A leucine-rich repeat domain typically presents a broad, shallow face of parallel strands edged by loops, where charged, polar and aromatic side chains lie close together. A binder has to cover the nonpolar patches while accommodating the charges between them. The target here is such a domain, from the disease resistance R13L4/SHOC-2-like LRR domain-containing protein of Rotaria, and the binder is a nanobody of 113 residues. Every structure, and every verdict on whether a substitution strengthens, weakens or preserves binding, is computed rather than measured.

Target sequence: MFFINDVVPHTLSNLQRLHTLSIINTPINKMTEQLGTLQKLESLALDKCSLSQLPNLSGLSKLIRLSLPNNRLSKLEGLIEIRSLSLYKNLFTEIPTLVVPEALGRLDMNFNPVMDMSIVTSFTNLTELRLSETKISFIPPEIHELERLSFLDLAHTQINRIPRTILVMSSLQYLVVQRNAFPQEEIDSIKMELTKQQSKITLLI

Starting nanobody: DVQLVESGGGLVQPGGSLRLSCAASESISDFDAMAWYRQGPGEQRELVAVIIDRDRTYYADSVKGRFTISRDNAKNMVYLLMSNLRPEDTAVYYCNRLPNGPWGQGTQVTVSS

Predicted complex (target, then binder):
Amino acid sequence: MFFINDVVPHTLSNLQRLHTLSIINTPINKMTEQLGTLQKLESLALDKCSLSQLPNLSGLSKLIRLSLPNNRLSKLEGLIEIRSLSLYKNLFTEIPTLVVPEALGRLDMNFNPVMDMSIVTSFTNLTELRLSETKISFIPPEIHELERLSFLDLAHTQINRIPRTILVMSSLQYLVVQRNAFPQEEIDSIKMELTKQQSKITLLI
Amino acid sequence: DVQLVESGGGLVQPGGSLRLSCAASESISDFDAMAWYRQGPGEQRELVAVIIDRDRTYYADSVKGRFTISRDNAKNMVYLLMSNLRPEDTAVYYCNRLPNGPWGQGTQVTVSS
């Protein structure tokens, strides 16, 4: 593992053996092309790096964990077989399409202006989905088809109801929907359904 | 897989305080939901507190106002500050990385006169 904080390296070429690289609070815009040469990387984290764009990352054939929190990104390309993706607090208006969507197990896009979550149904092995502080107003009913989804966070969005098929998902353990404008009758109905089903879902509402 | 080790339990009188600690074997971040659970004798494990992300927490009604969950990501630590303890708080306390983290041994808290 290699960690960079507040230091701007002249070159990354000496890091060819790294499996894990984490850079925080360090502007790296002039060095992003060199990141594509680190062919052994399995995990890359670029937190508060003042990024507005990244080059195509398809050269990172072993990359399975990518975390890009607190940047100004709106587009990502070249992700081949990502298992964990965090785009926390960026400028994405759409959830990225992925070449191997069934590889994705964890997606965090909290604090992005995303409006449409329908593509998440293609992430068939997803276990964690975080979309709080977004502009989402509609949950696709097909989300119940995600048989491994255990953690769903849609707090502080524009939703005003929850599809009842979500409340009976056997895989779901945590449903975080705080700070939404639910009518009280919807809140009561959700709680009644969970009781009726003897659900093990932990509801944070 | 992250490993979590709980500590800080003990015997305390009613009205007393304890701080539980949870050491993580790997980095934890503001994007990881971390929780404390507890399990009394013959009972099912129940949720006590969650730190959902950097800004959001949740508490079970039985502990609101008495317990505080916090984290120190630089030290890979999660804490549970328990105050005004009652005999019904007696349990083994576990921390967990949500949703599917493994369970450790926990730390025993006993509140008795």

Residues are numbered sequentially along each chain, without an antibody numbering scheme. Each candidate is made from the best design so far and compared with it.

The effect of D to Q at position 32, in CDR1, is predicted to be detrimental. Binder D32 forms a salt bridge with target R106. Glutamine can make hydrogen bonds but has no charge, which probably accounts for the loss, although the variant cannot be placed reliably on the target.

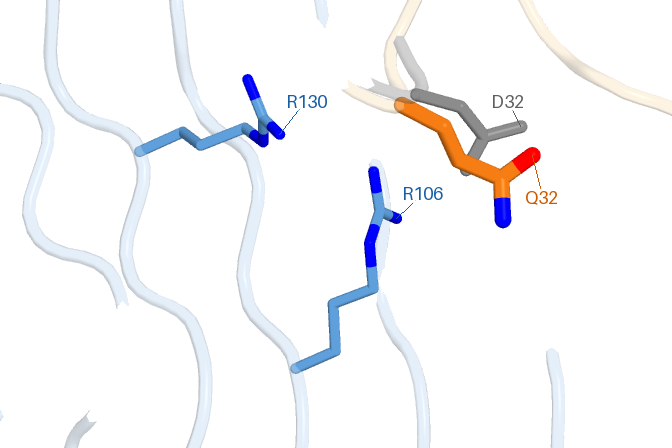
D to Q at position 32 near target R106 and R130, with the old side chain gray, the new one orange and target residues blue. Only one of the repeated predictions is pictured each time, with dashes for its possible hydrogen bonds; the text counts only contacts that most of the models share.

Introducing M to I at position 34, I to L at 52, D to G at 55 and N to Y at 100 lowers the predicted affinity. Beforehand, binder I52 rests against target L204 and binder N100 hydrogen-bonds to target Q173, while M34 and D55 have no lasting partners. No trustworthy complex emerges, and the loss cannot be assigned to any one substitution.

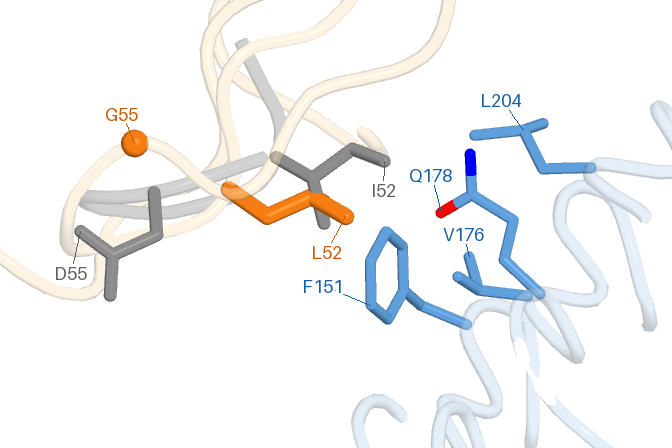
I to L at position 52 and D to G at 55, with target F151, V176, Q178 and L204.

With P to K at position 99, in CDR3, the modelled grip loosens. The proline nestles among target E128, S150, F151 and Y174. Lysine could in principle pair with the glutamate, but its long, charged chain seems a poor replacement for a compact ring beside aromatic residues. Its own contacts remain uncertain.

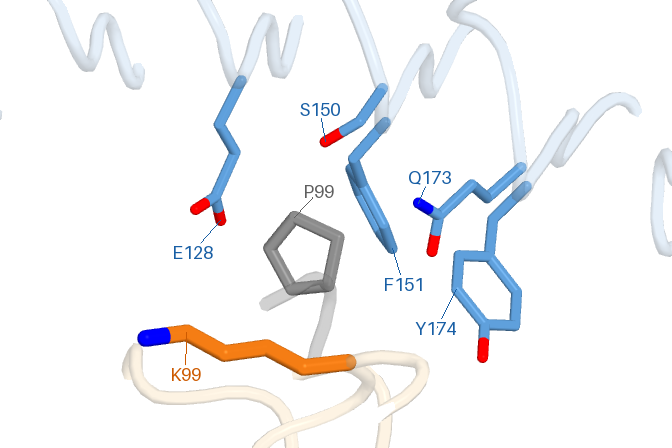
P to K at position 99, with target E128, S150, F151, Q173 and Y174.

The candidate carrying F to K at position 31, in CDR1, is expected to associate less readily than the starting design. The phenyl ring lies against target P69 and Y88, a nonpolar patch that lysine would presumably cover less well. No dependable structure of the variant is available to confirm this.

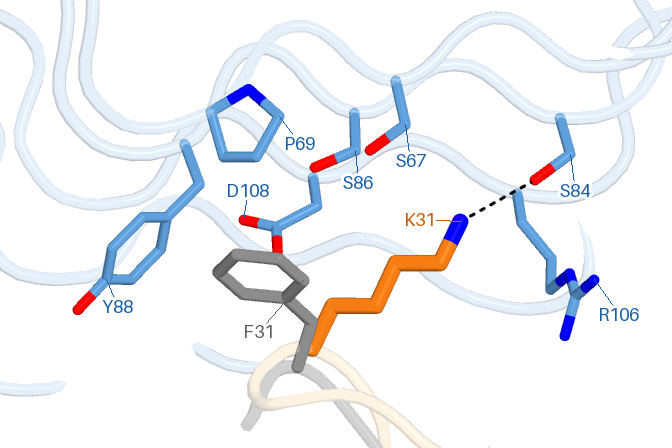
F to K at position 31, with target S67, P69, S86, Y88, R106 and D108.

With P to D at position 99, the prediction is that the binder holds the target less avidly. Again the bound arrangement is unresolved. Aspartate might repel target E128, but since both charges fare worse here, losing the proline's shape and its fit against target F151 and Y174 is the simpler explanation.

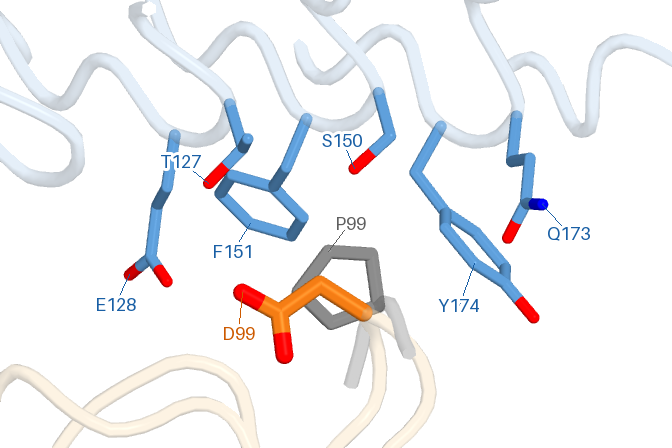
P to D at position 99, with target E128, S150, F151 and Y174.

The computed effect of Y to W at position 58, in CDR2, is favorable. Both side chains lean on target L204, near the end of the domain, and the broader indole plausibly covers that leucine more fully. W58 is carried forward.

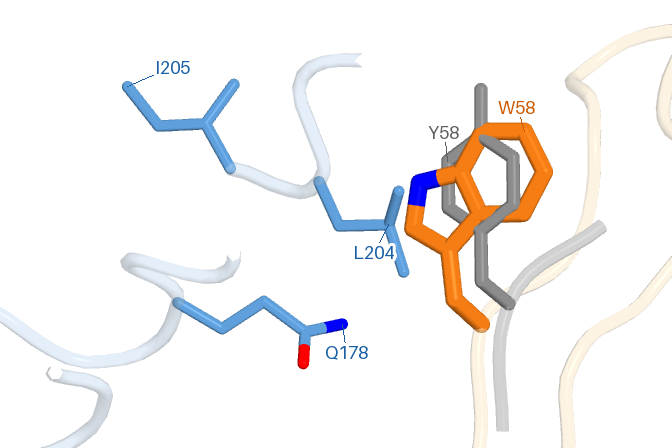
Y to W at position 58, with target Q178, L204 and I205.

Introducing I to L at position 52, also in CDR2, raises the predicted affinity. The isoleucine touches target L204, and its backbone hydrogen-bonds to target R130. Leucine instead meets target V176, while binder D53 gains contact with target Y88. Moving the branch one carbon outward may let the loop settle more comfortably. The substitution earlier belonged to a losing group, which shows how little a group reveals about each member. L52 joins W58 in the best design so far.

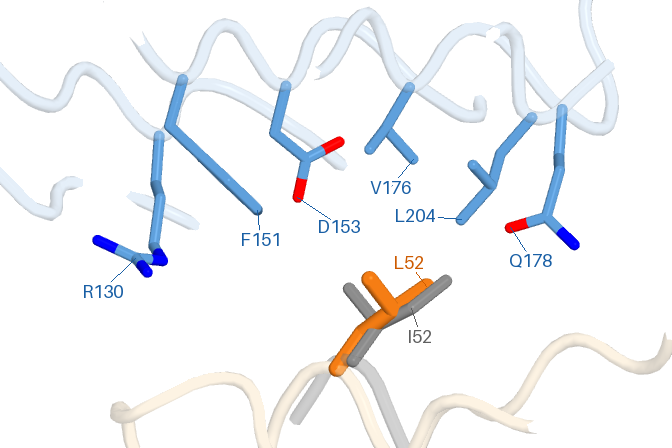
I to L at position 52, with target R130, F151, V176 and L204.

With R to Y at position 54, in the same loop, the predicted grip slackens. The arginine lies against target Y88 and forms a salt bridge with target D47. Tyrosine keeps the Y88 contact but trades the ion pair for a hydrogen bond to target N70, apparently an inadequate exchange.

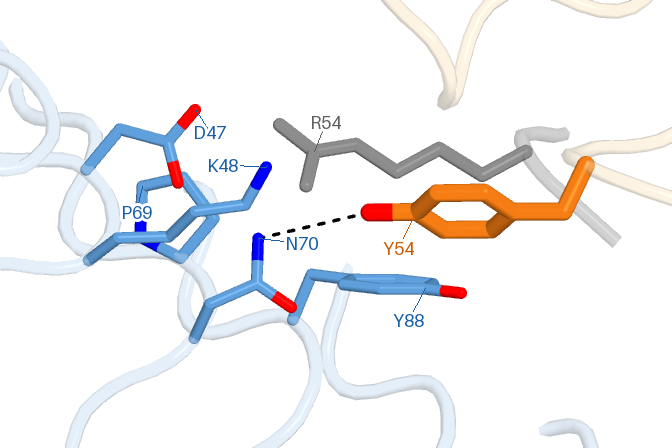
R to Y at position 54, with target D47, N70 and Y88.

The candidate with S to F at position 29, in CDR1, is computed to associate less readily. The serine has no steady partner, whereas phenylalanine reaches target A45. Binder D30 also gains contact with target Y88, and binder F31 with target S67 and S86. However, binder R54 loses its salt bridge to target D47, and binder P99 parts from target S150. Those losses may outweigh the added packing.

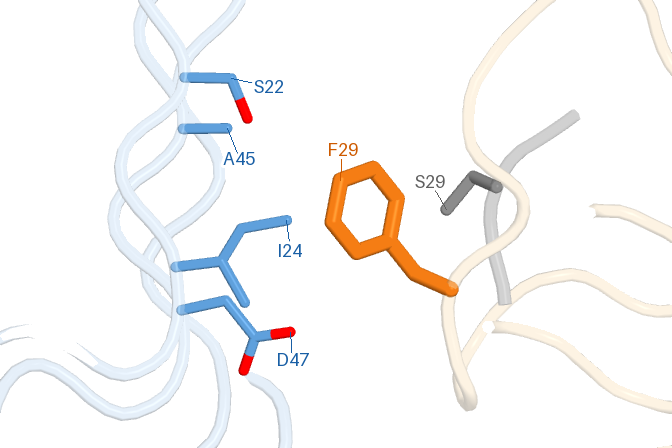
S to F at position 29, with target S22, I24, A45 and D47.

With A to I at position 33, R to N at 54, W to E at 58 and R to Y at 97, the binder is expected to bind far less avidly. The set enlarges an alanine that sits against target F151, removes the arginine paired with target D47, and puts a carboxylate where an indole covers target Q178 and L204. Binder R97 has no persistent contact beforehand. Several of these substitutions could do harm, but they are not separated, and the variant finds no convincing placement.

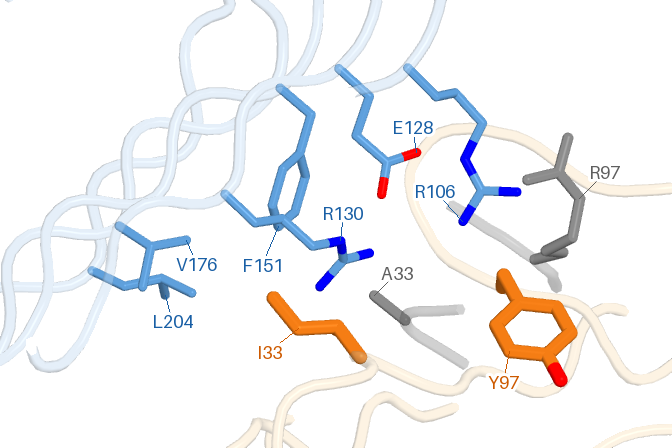
A to I at position 33 and R to Y at 97, with target R106, E128, R130 and F151.

The modelled effect of R to G at position 54 is unfavorable. Glycine cannot pair with target D47 and only grazes target Y88. The disturbance also spreads: binder L52 leaves target V176, binder N100 loses its hydrogen bond to target Q173, and binder D53 approaches the like charge of target D153. Added backbone freedom may contribute.

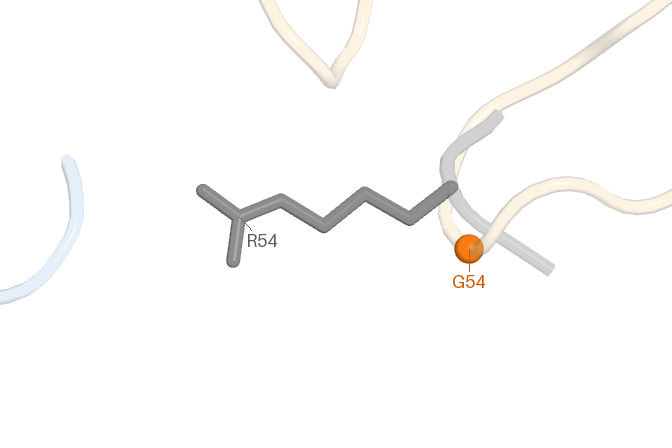
R to G at position 54, with the earlier binder overlaid on the new pose and no target residue near enough to draw.

Introducing R to W at position 54 reduces the computed affinity. Tryptophan maintains contact with target Y88 but offers no charge to target D47, and binder D53 loses a hydrogen bond to target N110. Tyrosine, glycine and tryptophan all fall short, suggesting that in this setting the arginine's charge matters more than bulk alone.

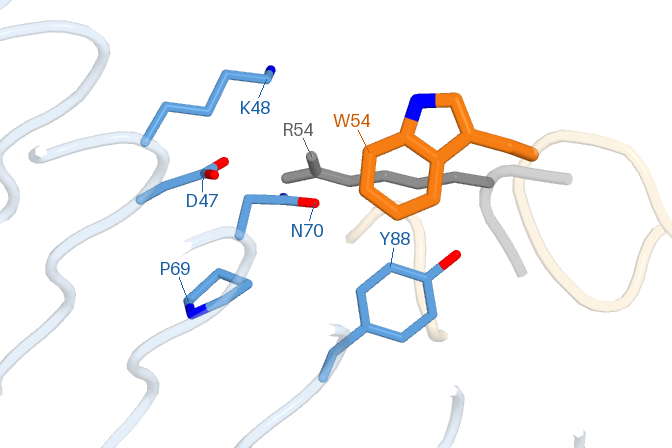
R to W at position 54, with target D47, K48, N70 and Y88.

With S to F at position 29, A to S at 33, M to I at 34 and D to Y at 55, the predicted grip tightens. Binder D55 hydrogen-bonds to target Y88, whereas the tyrosine bonds to target K89 and lays its ring against target F111, using both its polar and aromatic character. Binder F29 again reaches target A45. Binder S33 only brushes target R130 and F151, where alanine sits against the latter, and position 34 still makes no steady contact.

Nearby, binder D30 gains a hydrogen bond to target N70 and contact with target Y88. Binder F31 meets target S67 but gives up its backbone hydrogen bond to target R130, and binder R54 loses its salt bridge to target D47. Since F29 alone is unfavorable, the new tyrosine is an attractive explanation, but no candidate isolates it. All four substitutions are carried forward.

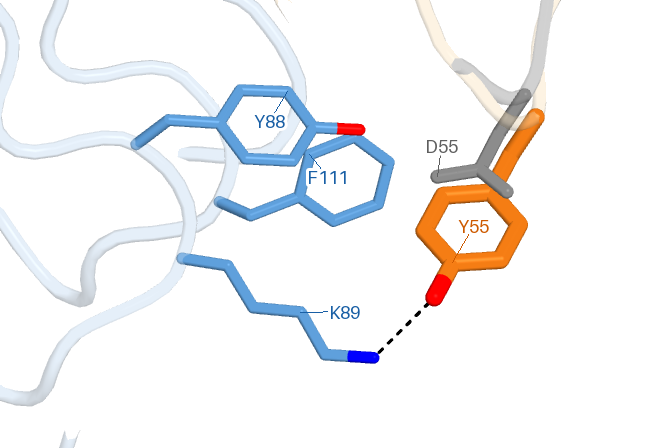
D to Y at position 55, with target Y88, K89 and F111.

The candidate with F to Y at position 29 is predicted to associate about as readily as the best design so far. Either ring rests on target A45, so the hydroxyl appears to be tolerated. Binder D30 gains a salt bridge with target K48 and binder L52 touches target L204, yet these bring no evident benefit, for reasons the contacts do not reveal. F29 stays.

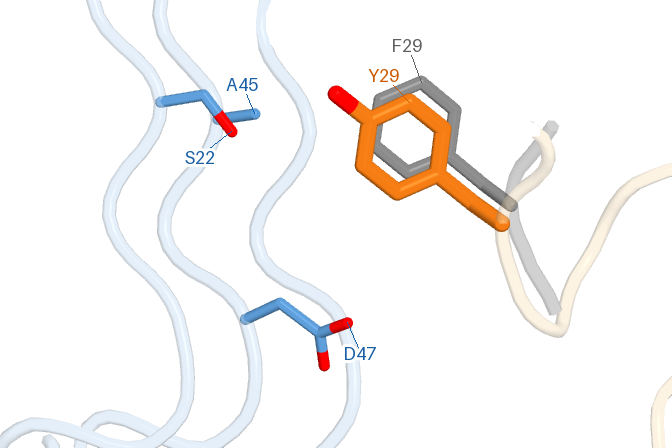
F to Y at position 29, with target S22, A45 and D47.

With D to G at position 53, in CDR2, the binder is expected to hold the target much less avidly. The aspartate lies against target Y88, while glycine has no lasting contact. CDR1 shifts too: binder F29 moves from target A45 to R65, binder D30 exchanges target N70 and Y88 for a hydrogen bond to S67, and binder F31 regains its backbone bond to target R130. The aspartate may therefore help position both loops around Y88, and it is retained.

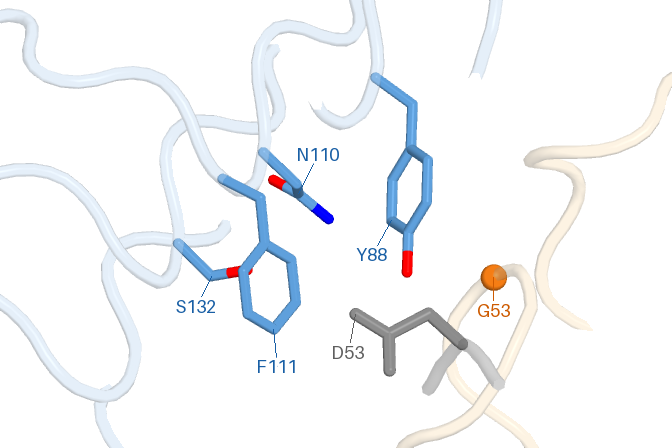
D to G at position 53, with target Y88, N110, F111 and S132.

The best design overall combines S to F at position 29, A to S at 33, M to I at 34, I to L at 52, D to Y at 55 and Y to W at 58. It is predicted to bind far better than the starting nanobody, and its interface is modelled with confidence.

Final nanobody: DVQLVESGGGLVQPGGSLRLSCAASESIFDFDSIAWYRQGPGEQRELVAVILDRYRTWYADSVKGRFTISRDNAKNMVYLLMSNLRPEDTAVYYCNRLPNGPWGQGTQVTVSS

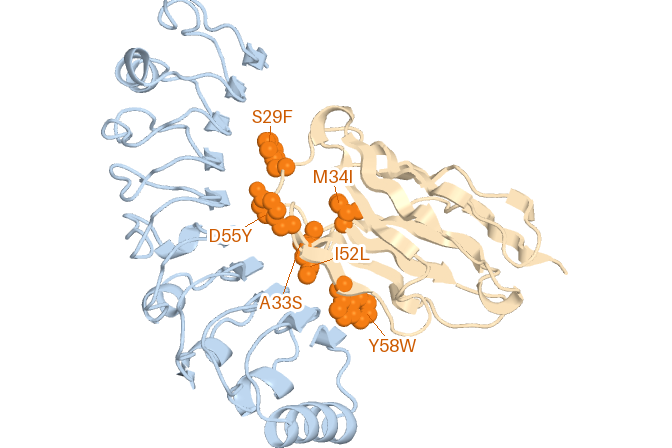
The whole final complex, with the target pale blue, the binder pale orange and side chains that differ from the start as orange spheres.

For this target, the predictions favor rings and aliphatic side chains spread across its nonpolar patches. Binder F31 covers target P69 and Y88, and binder L98 and P99 cover target F151 and Y174. Leucine is preferred to isoleucine at position 52, beside target V176, and tryptophan to tyrosine at 58, beside target Q178 and L204. Tyrosine at 55, reaching target K89 and F111, and an aromatic ring at 29 are supported only as part of a combination.

Polar contacts surround this packing. Binder D32 pairs with target R106, and binder D53 appears to support the loops at target Y88. The model also pairs binder R56 with target D153 and hydrogen-bonds binder D30, Y37 and N100 to target N70, Y174 and Q173 respectively, although none of these is tested alone. The predictions disfavor lysine at 31, glutamine at 32, either charge at 99, and glycine at 53 or 54. They also favor keeping arginine at 54 while it pairs with target D47, though the final design gives up that pairing alongside new contacts elsewhere.